The surface this minibinder covers runs along the edge of a leucine-rich strand, with proline-bearing loops on one flank and a nonpolar helical patch on the other. It belongs to an SseB protein N-terminal domain-containing protein from Pseudonocardiaceae. All structures and binding outcomes here are computed, not measured.

Target: MERRSEGENMSEQPGRTEAAEASGARLLLLLDPEFTLSEEQDHLPPQVILGAWVVDEEGEPSRFHPNPEYRPSTPGSPLDPVDAVLRALADGQDVADQFSVVLRDTVLGIATDDEGVAVIKPAPDGVPSVQVTTSYGHRERVGTGVRWLDVTVEELAAALPRQGVDVLLNPGSPASMRVLADAIRAAAQDA

Starting binder: QVFYVEKSPIEDFFSELIEAEKNESIYDKAKRELRARGFPGGVYYVEIEDDGDGKYRIKIKKR

Predicted structure:
Amino acid sequence: MERRSEGENMSEQPGRTEAAEASGARLLLLLDPEFTLSEEQDHLPPQVILGAWVVDEEGEPSRFHPNPEYRPSTPGSPLDPVDAVLRALADGQDVADQFSVVLRDTVLGIATDDEGVAVIKPAPDGVPSVQVTTSYGHRERVGTGVRWLDVTVEELAAALPRQGVDVLLNPGSPASMRVLADAIRAAAQDA
Amino acid sequence: QVFYVEKSPIEDFFSELIEAEKNESIYDKAKRELRARGFPGGVYYVEIEDDGDGKYRIKIKKR
């Protein structure tokens, strides 16, 4: 007597989590630094996770994977990894060595005019600078009437004039910083 | 220490990361050094796995 093939119809499950018999992934998990892990709770709200890097067997992190569910919980909460480094630097922390690493992992936004030409304005200290954001959440503070070109740090470095123009990261944000063009070029070279 | 995260809002994010660890050739890896302890607060070296009960389990592996 042959078995009927009618079995198995509960397999119409949502697809992406089936088969996840994973042994586990190793990550560098970035949490909102304004959020405090408590030893008395075992639940982590998904909204405090900025994102993660996957760590390979050699200990090298991947590119940063942002968490779309992240919601900054305070005005002090960073919007992205570069913003976190900028805020920490402004607070006197010794983290400058992380700057080029996170900058290479970030899709940057250059403010341009209607013709796609980068807008150059004096930074607060007077140096002519291209206006650059490290995530979309910074763009409202740059002002209206600009367009945005998404670039890697390599593309930004290539677009900078040879002399006289630096980069103003996250204009109008609390941790905005003018970065030397040579520092941008160094971050763009070879990693 | 171990934490649990509800899957519902974050499943696409973590499932892709779990798959990326298994198959690194699919993702464009940039060989960069990011020190967990040198990054401004909030970075944790963890293992994450599907707990199978509507949650992910996150084990902190600090050293």
């Amino acid at each position: 007597m042959e078995r009927r093939s009618e079995g198995e119809n509960m397999s119409e499950q949502p697809g992406r989590t089936e088969a996840a018999e994973a042994s586990g992934a190793r990550l560098l998990l970035l949490l909102d630094p304004e959020f405090t892990l408590s030893e008395e709770q075992d639940h982590l709200p998904p909204q405090v996770i900025l994102g993660a890097w996957v760590v390979d067997e050699e200990g090298e992190p991947s590119r940063f994977h942002p968490n779309p569910e992240y919601r900054p919980s305070t005005p002090g909460s960073p919007l992205d990894p570069v913003d976190a480094v900028l805020r920490a630097l402004a607070d006197g922390q010794d983290v400058a060595d992380q700057f080029s690493v996170v900058l290479r992992d970030t899709v940057l936004g250059i403010a341009t005019d209607d013709e796609g030409v980068a807008v150059i304005k004096p930074a607060p200290d007077g140096v002519p600078s291209v206006q650059v954001t490290t995530s979309y959440g910074h763009r409202e503070r740059v002002g209206t009437g600009v367009r945005w070109l998404d670039v890697t740090v390599e593309e930004l470095a290539a677009a900078l004039p040879r002399q006289g123009v630096d980069v103003l990261l996250n204009p109008g944000s609390p941790a905005s910083m003018r970065v030397l063009a040579d520092a941008i070029r160094a971050a763009a070279q070879d990693a | 220490q171990v934490f649990y995260v509800e899957k519902s809002p974050i499943e696409d994010f973590f499932s892709e990361l779990i798959e990326a660890e298994k198959n690194e050739s699919i993702y464009d890896k940039a060989k960069r050094e990011l020190r967990a302890r040198g990054f401004p607060g909030g970075v944790y070296y963890v293992e994450i796995e599907d707990d199978g009960d509507g949650k992910y389990r996150i084990k902190i592996k600090k050293r």

The starting binder is the first running best, and each candidate mutates the running best of the moment. Target residues are labelled as such; all others are the binder's.

The first candidate changes Val5 to Leu in the binder's first strand, where valine rests against target Leu44 and Pro46. The predicted effect on binding is severely detrimental. The binder can no longer be placed reliably, which suggests that this site needs valine's strand-friendly branching next to the backbone.

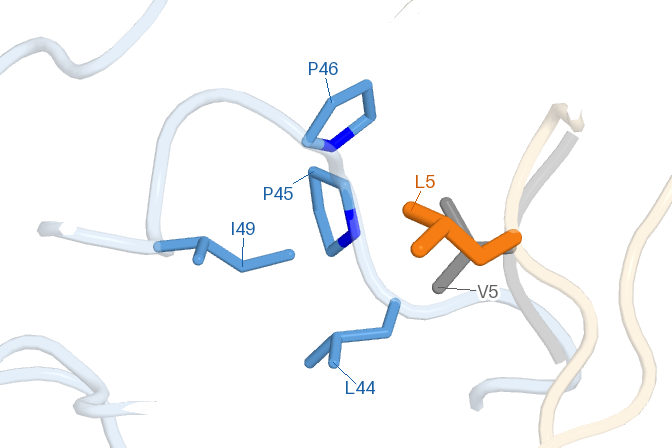
Val5 to Leu is shown with the old side chain gray, the new one orange, and target Leu44, Pro46 and Ile49 blue. In every panel, a dashed line is a polar contact in that particular model; only those that persist from model to model count as bonds in the text.

Gln1 to Ser alters the binder's tip, which hydrogen-bonds to the backbone of target Ser38. On this target, it is a probable wash. Serine only grazes target Glu39, and the binder shifts, bringing Lys55 against target His43. The original hydrogen bond seems dispensable.

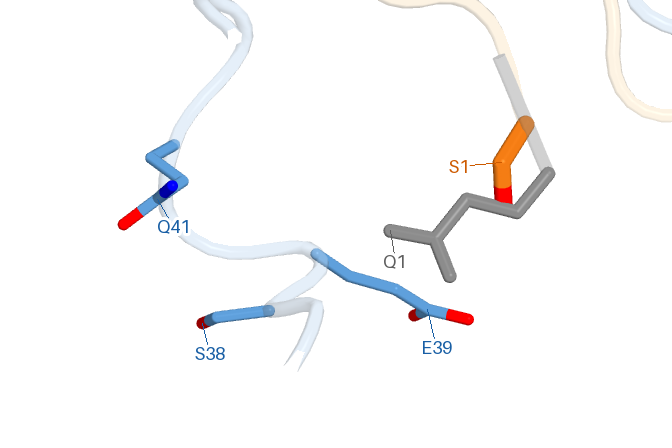
Gln1 to Ser appears beside target Ser38, Glu39 and Gln41.

Phe13 to Tyr comes with Val43 to Leu. The helical phenylalanine meets target Gly51, His65, Pro66 and Asn67, while the second-strand valine touches target Leu28. If the binder takes on both, its engagement will likely be badly impaired. No dependable complex emerges; either the added hydroxyl or the altered branching could be responsible.

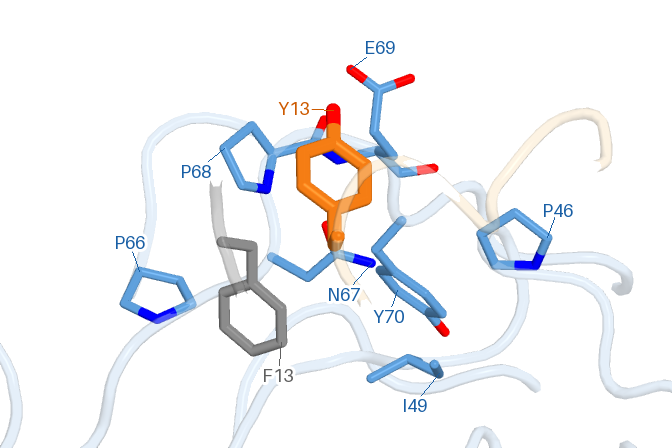
Phe13 to Tyr is overlaid on the earlier pose, near target Pro66, Asn67 and Pro68.

Gln1 to Met and Leu34 to Ala replace the tip that bonds to target Ser38 and a loop leucine lying against target Leu28, Trp53, Pro61 and Val101. This binder is predicted to be comparable to the running best. Methionine settles on target Glu39, and alanine makes no lasting contact. Leu34 may matter less than it appears to, unless methionine compensates.

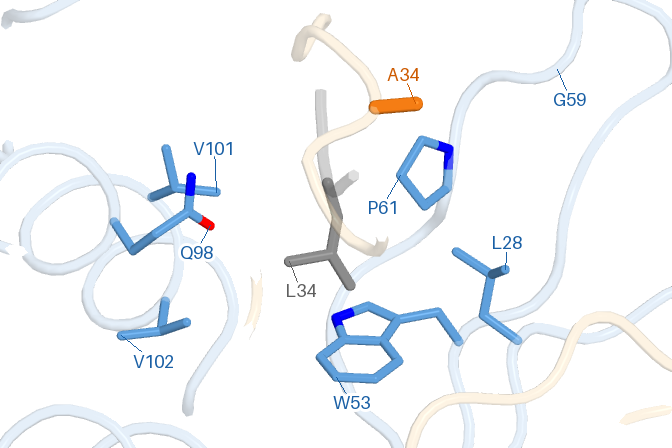
Leu34 to Ala is drawn with target Leu28, Trp53, Pro61 and Val101.

Tyr4 to Leu and Val46 to Met affect two strands. Tyr4 pairs its backbone with target Asp42 and Leu44; Val46 pairs with target Leu27 and also touches target Leu29. Think of this as a steep downgrade to predicted binding. With no credible placement, one can only infer that the new side chains disturb packing or strand pairing.

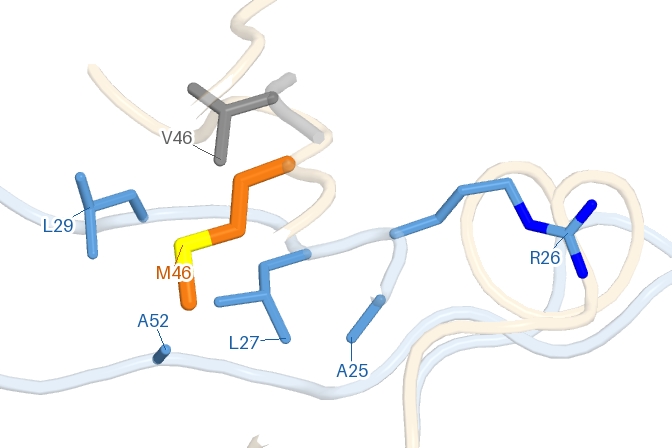
Val46 to Met is overlaid on the earlier pose, beside target Leu27 and Leu29.

Phe13 to Pro and Leu34 to Tyr revisit the ring against target His65 through Asn67 and the leucine beside target Trp53. The computed effect is strongly detrimental, leaving the binder's position uncertain. Proline both removes the ring and tends to break helices, making it the natural suspect, though tyrosine may contribute.

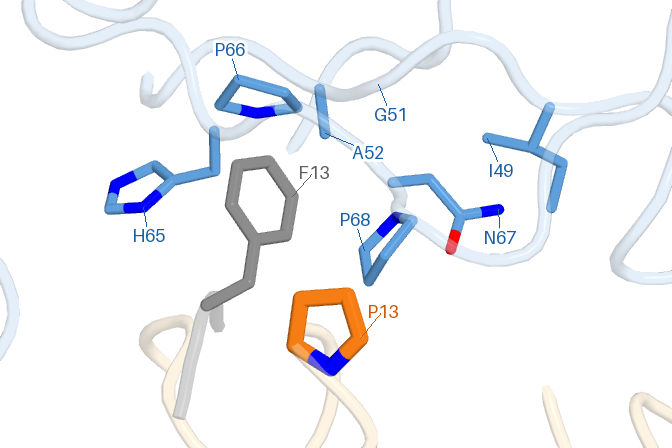
Phe13 to Pro appears with target Gly51, His65, Pro66 and Asn67.

The next candidate combines Val5 to Ile, Asp28 to Val and Glu49 to Phe. Val5 contacts target Leu44 and Pro46, loop residue Asp28 brushes target Arg63, and second-strand Glu49 skims target Ser23 and Gly24. The prediction is an improvement, and this becomes the running best.

In a shifted pose, Ile5 keeps valine's partners, Val28 has no steady partner, Phe49 lies against target Ser23 and Gly24, and Phe13 reaches target Ile49. Unlike leucine, isoleucine retains valine's beta branching, which may explain its acceptance, but no mutation can be credited alone.

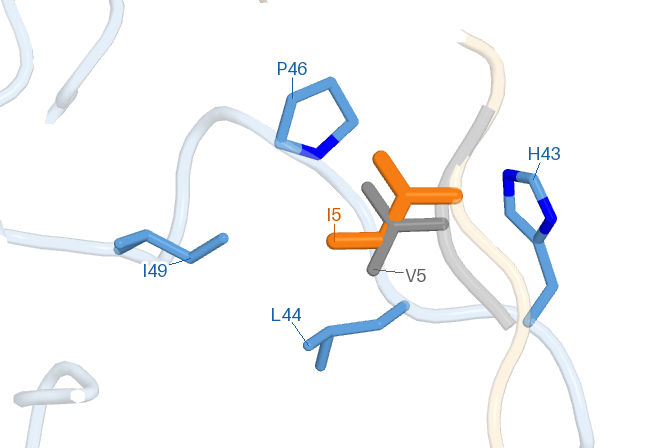
Val5 to Ile is shown beside target Leu44, Pro46 and Ile49.

Glu6 to Gln and Pro9 to Leu change a strand residue grazing target His43 and a loop proline resting on target Pro46. With both, engagement will likely be greatly impaired. No trustworthy arrangement is found, perhaps because proline's rigidity shapes the approach to the helix, although Glu6 could matter too.

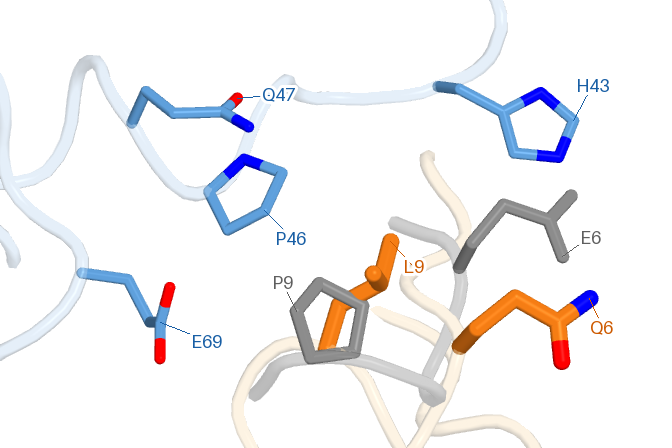
Pro9 to Leu and Glu6 to Gln appear with target His43, Pro46 and Glu69.

Arg35 to Ala trims a loop side chain that just reaches target Gln98. The modelled binder is about level with the running best, which stays. Alanine holds no contact, and Arg32 loses its proximity to the like-charged target Arg104. Arg35 apparently contributes little here.

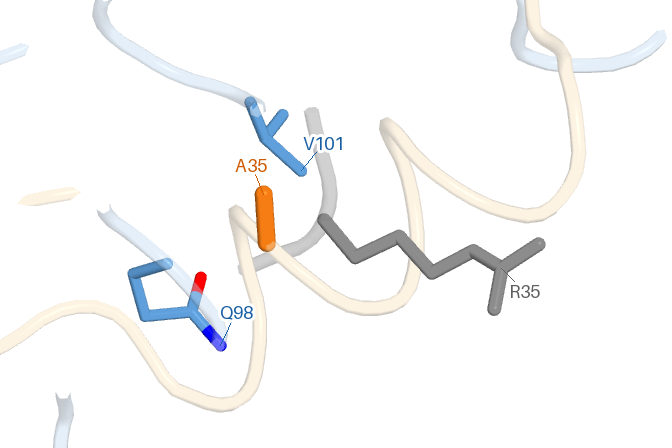
Arg35 to Ala is drawn near target Gln98 and Val101.

Ala20 to Leu and Tyr27 to Met converge on target Val54, which the helical alanine brushes and the loop tyrosine leans on. Think of the pair as a predicted upgrade, carried forward in the running best. Leu20 lightly touches target Val54 and His65, Met27 spans target Val54 and Asp56, and Phe13 leaves target Ile49. Together they may cover this nonpolar spot more snugly.

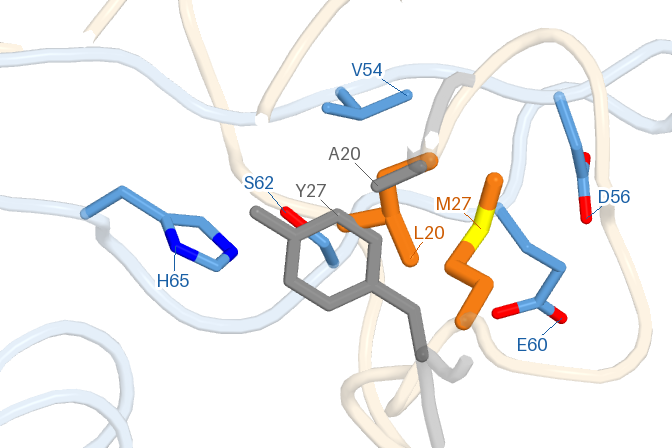
Tyr27 to Met and Ala20 to Leu are shown with target Val54, Asp56 and His65.

Pro40 to Arg accompanies Ile48 to Arg. The loop proline sits on target Ala84, Val85, Ala88 and Val95; the strand isoleucine pairs with target Ala25 and touches target Leu27. The expected effect is highly detrimental, with no convincing bound pose. Burying charge against either nonpolar patch is plausibly costly.

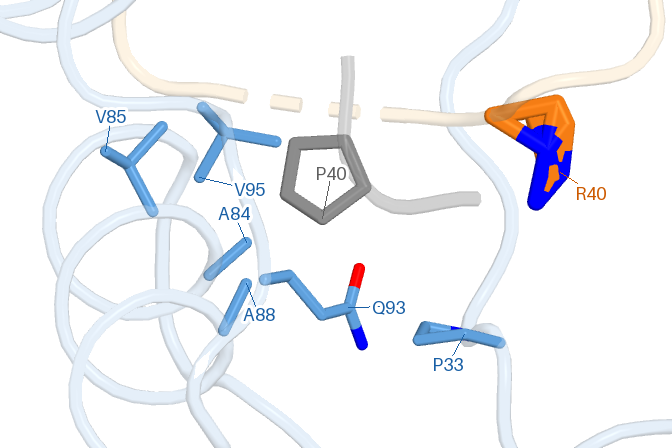
Pro40 to Arg is overlaid on the earlier pose, by target Ala84, Val85, Ala88 and Val95.

Glu47 to Gln neutralizes a strand residue that contacts target Ser23 and bonds to the backbone of target Gly24. The forecast is a wash, so it is not kept. Glutamine preserves that bond and adds one to the backbone of target Glu21, suggesting the charge is unnecessary. Meanwhile Pro9 gains target Glu69 and Phe49 loses target Ser23.

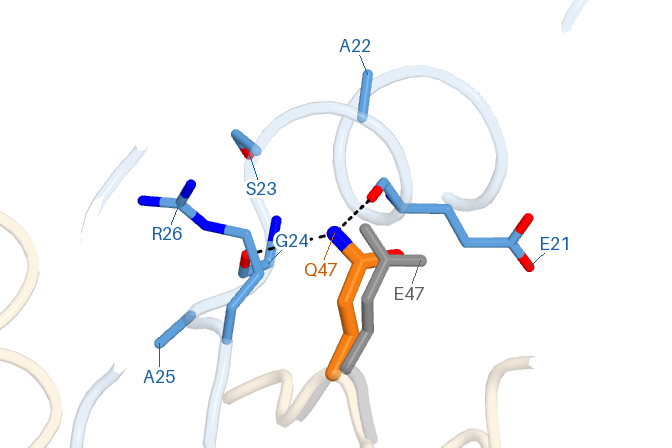
Glu47 to Gln appears with target Glu21, Ser23 and Gly24.

Phe14 to Leu shrinks a helix residue covering target Leu27, Leu29 and Ile49. Engagement is expected to be preserved, and the running best stands. Leucine merely brushes target Leu27, while contacts rearrange elsewhere: Ile48 stops packing against target Ala25, for instance, and Arg32 gains a salt bridge to target Asp105. Such gains may offset the losses.

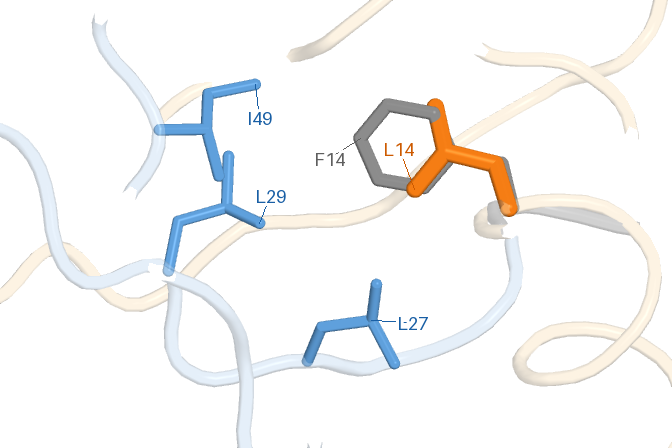
Phe14 to Leu is drawn with target Leu27, Leu29 and Ile49.

Pro40 to Trp enlarges the residue on target Ala84, Val85, Ala88 and Val95. This binder is computed to roughly match the running best without replacing it. Tryptophan trades target Ala88 for target Leu30 and Gln98, while Phe39 loses target Leu30 and Pro81. The neighboring rings seem to compete for one surface.

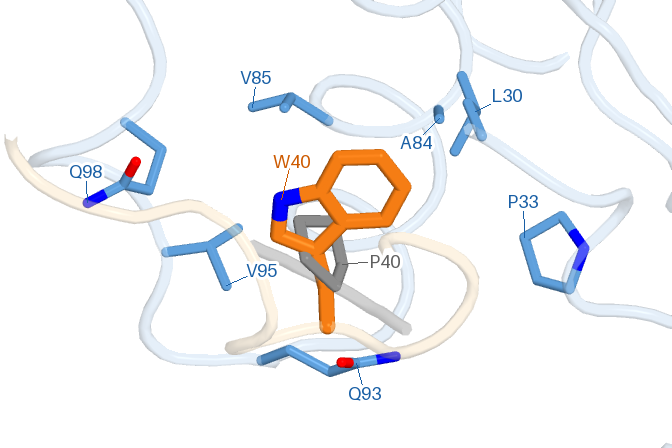
Pro40 to Trp is shown with target Leu30, Val85, Val95 and Gln98.

Ile10 to Phe, Leu17 to Val and Val28 to Tyr arrive together. Loop residue Ile10 touches target Pro46 and Asn67, helical Leu17 meets target Leu27, Val54 and His65, and Val28 now pairs its backbone with target Arg63. Think of the set as a predicted downgrade. Val17 keeps leucine's partners, but Phe10 disengages, Tyr28 only skims target Pro61, and Pro9 leaves target Pro46. New hydrogen bonds from Glu6 and Ser8 apparently cannot repay those losses.

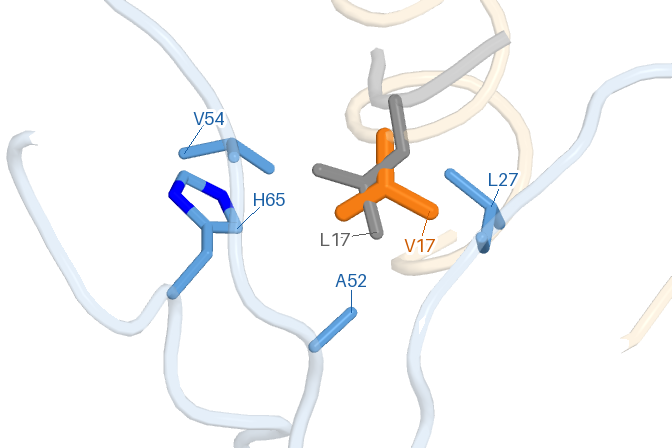
Leu17 to Val appears beside target Leu27, Val54 and His65.

Leu34 to Pro changes a loop residue that by now rests only on target Trp53. The predicted effect is favorable, giving a new running best. Proline just grazes target Gln98, Phe3 gains target Gln41, and Pro9 moves from target Pro46 to target Glu69. These contacts hardly explain the gain; proline may stiffen the loop in a useful shape.

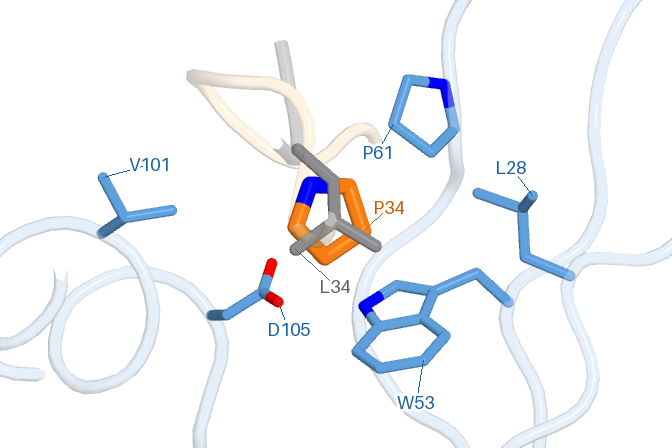
Leu34 to Pro is drawn with target Leu28, Trp53, Pro61 and Val101.

Glu6 to Phe and Pro40 to Tyr replace the glutamate brushing target His43 and the proline now on target Val85 and Ala88. The prediction is a major impairment, with no reliable placement. Since position 40 accommodates tryptophan, suspicion leans toward Phe6, though neither mutation is tested alone.

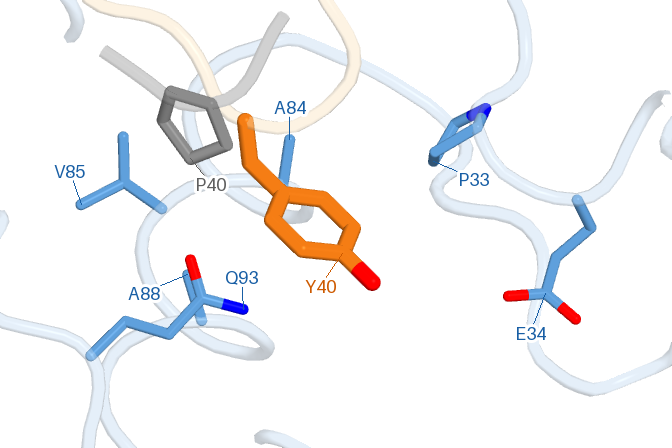
Pro40 to Tyr appears near target Ala84, Val85 and Ala88.

The overall best carries Val5 to Ile, Ala20 to Leu, Tyr27 to Met, Asp28 to Val, Leu34 to Pro and Glu49 to Phe. It is predicted to bind far better than the start, with a confidently modelled interface.

Final binder: QVFYIEKSPIEDFFSELIELEKNESIMVKAKREPRARGFPGGVYYVEIFDDGDGKYRIKIKKR

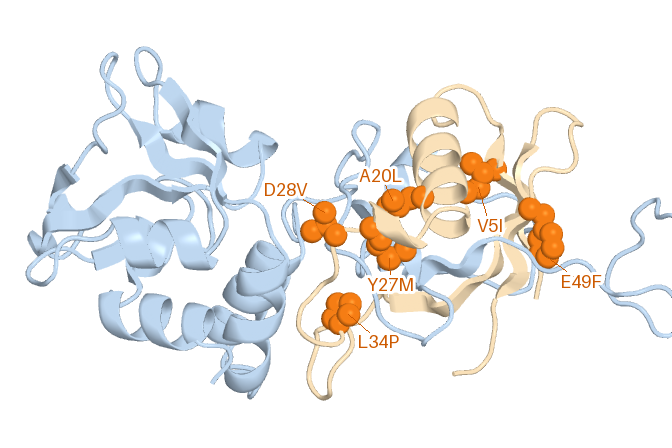
The final complex shows the target in pale blue and the binder in pale orange, with mutated side chains as orange spheres.

The predictions favor a binder that pairs backbones with this target: Gly42, Tyr44, Val46 and Ile48 along target Ala25 through Leu31, and Tyr4 with target Asp42 and Leu44. Around that framework they favor a beta-branched side chain at 5 and nonpolar cover from Ile10, Phe13 and Leu17, with Phe39 and Pro40 on the helical patch. Proline is favored at 34, while the hydrophobic residues at 20, 27, 28 and 49 are supported only in combination. Positions 1, 14, 35 and 47 tolerate the substitutions tried.

The clearest thing to avoid is leucine at 5. Combined mutations also warn, less specifically, against arginine on the nonpolar patches, proline within the helix, and replacing Glu6, Pro9, Ile10, Phe13 or the strand residues Tyr4, Val43 and Val46.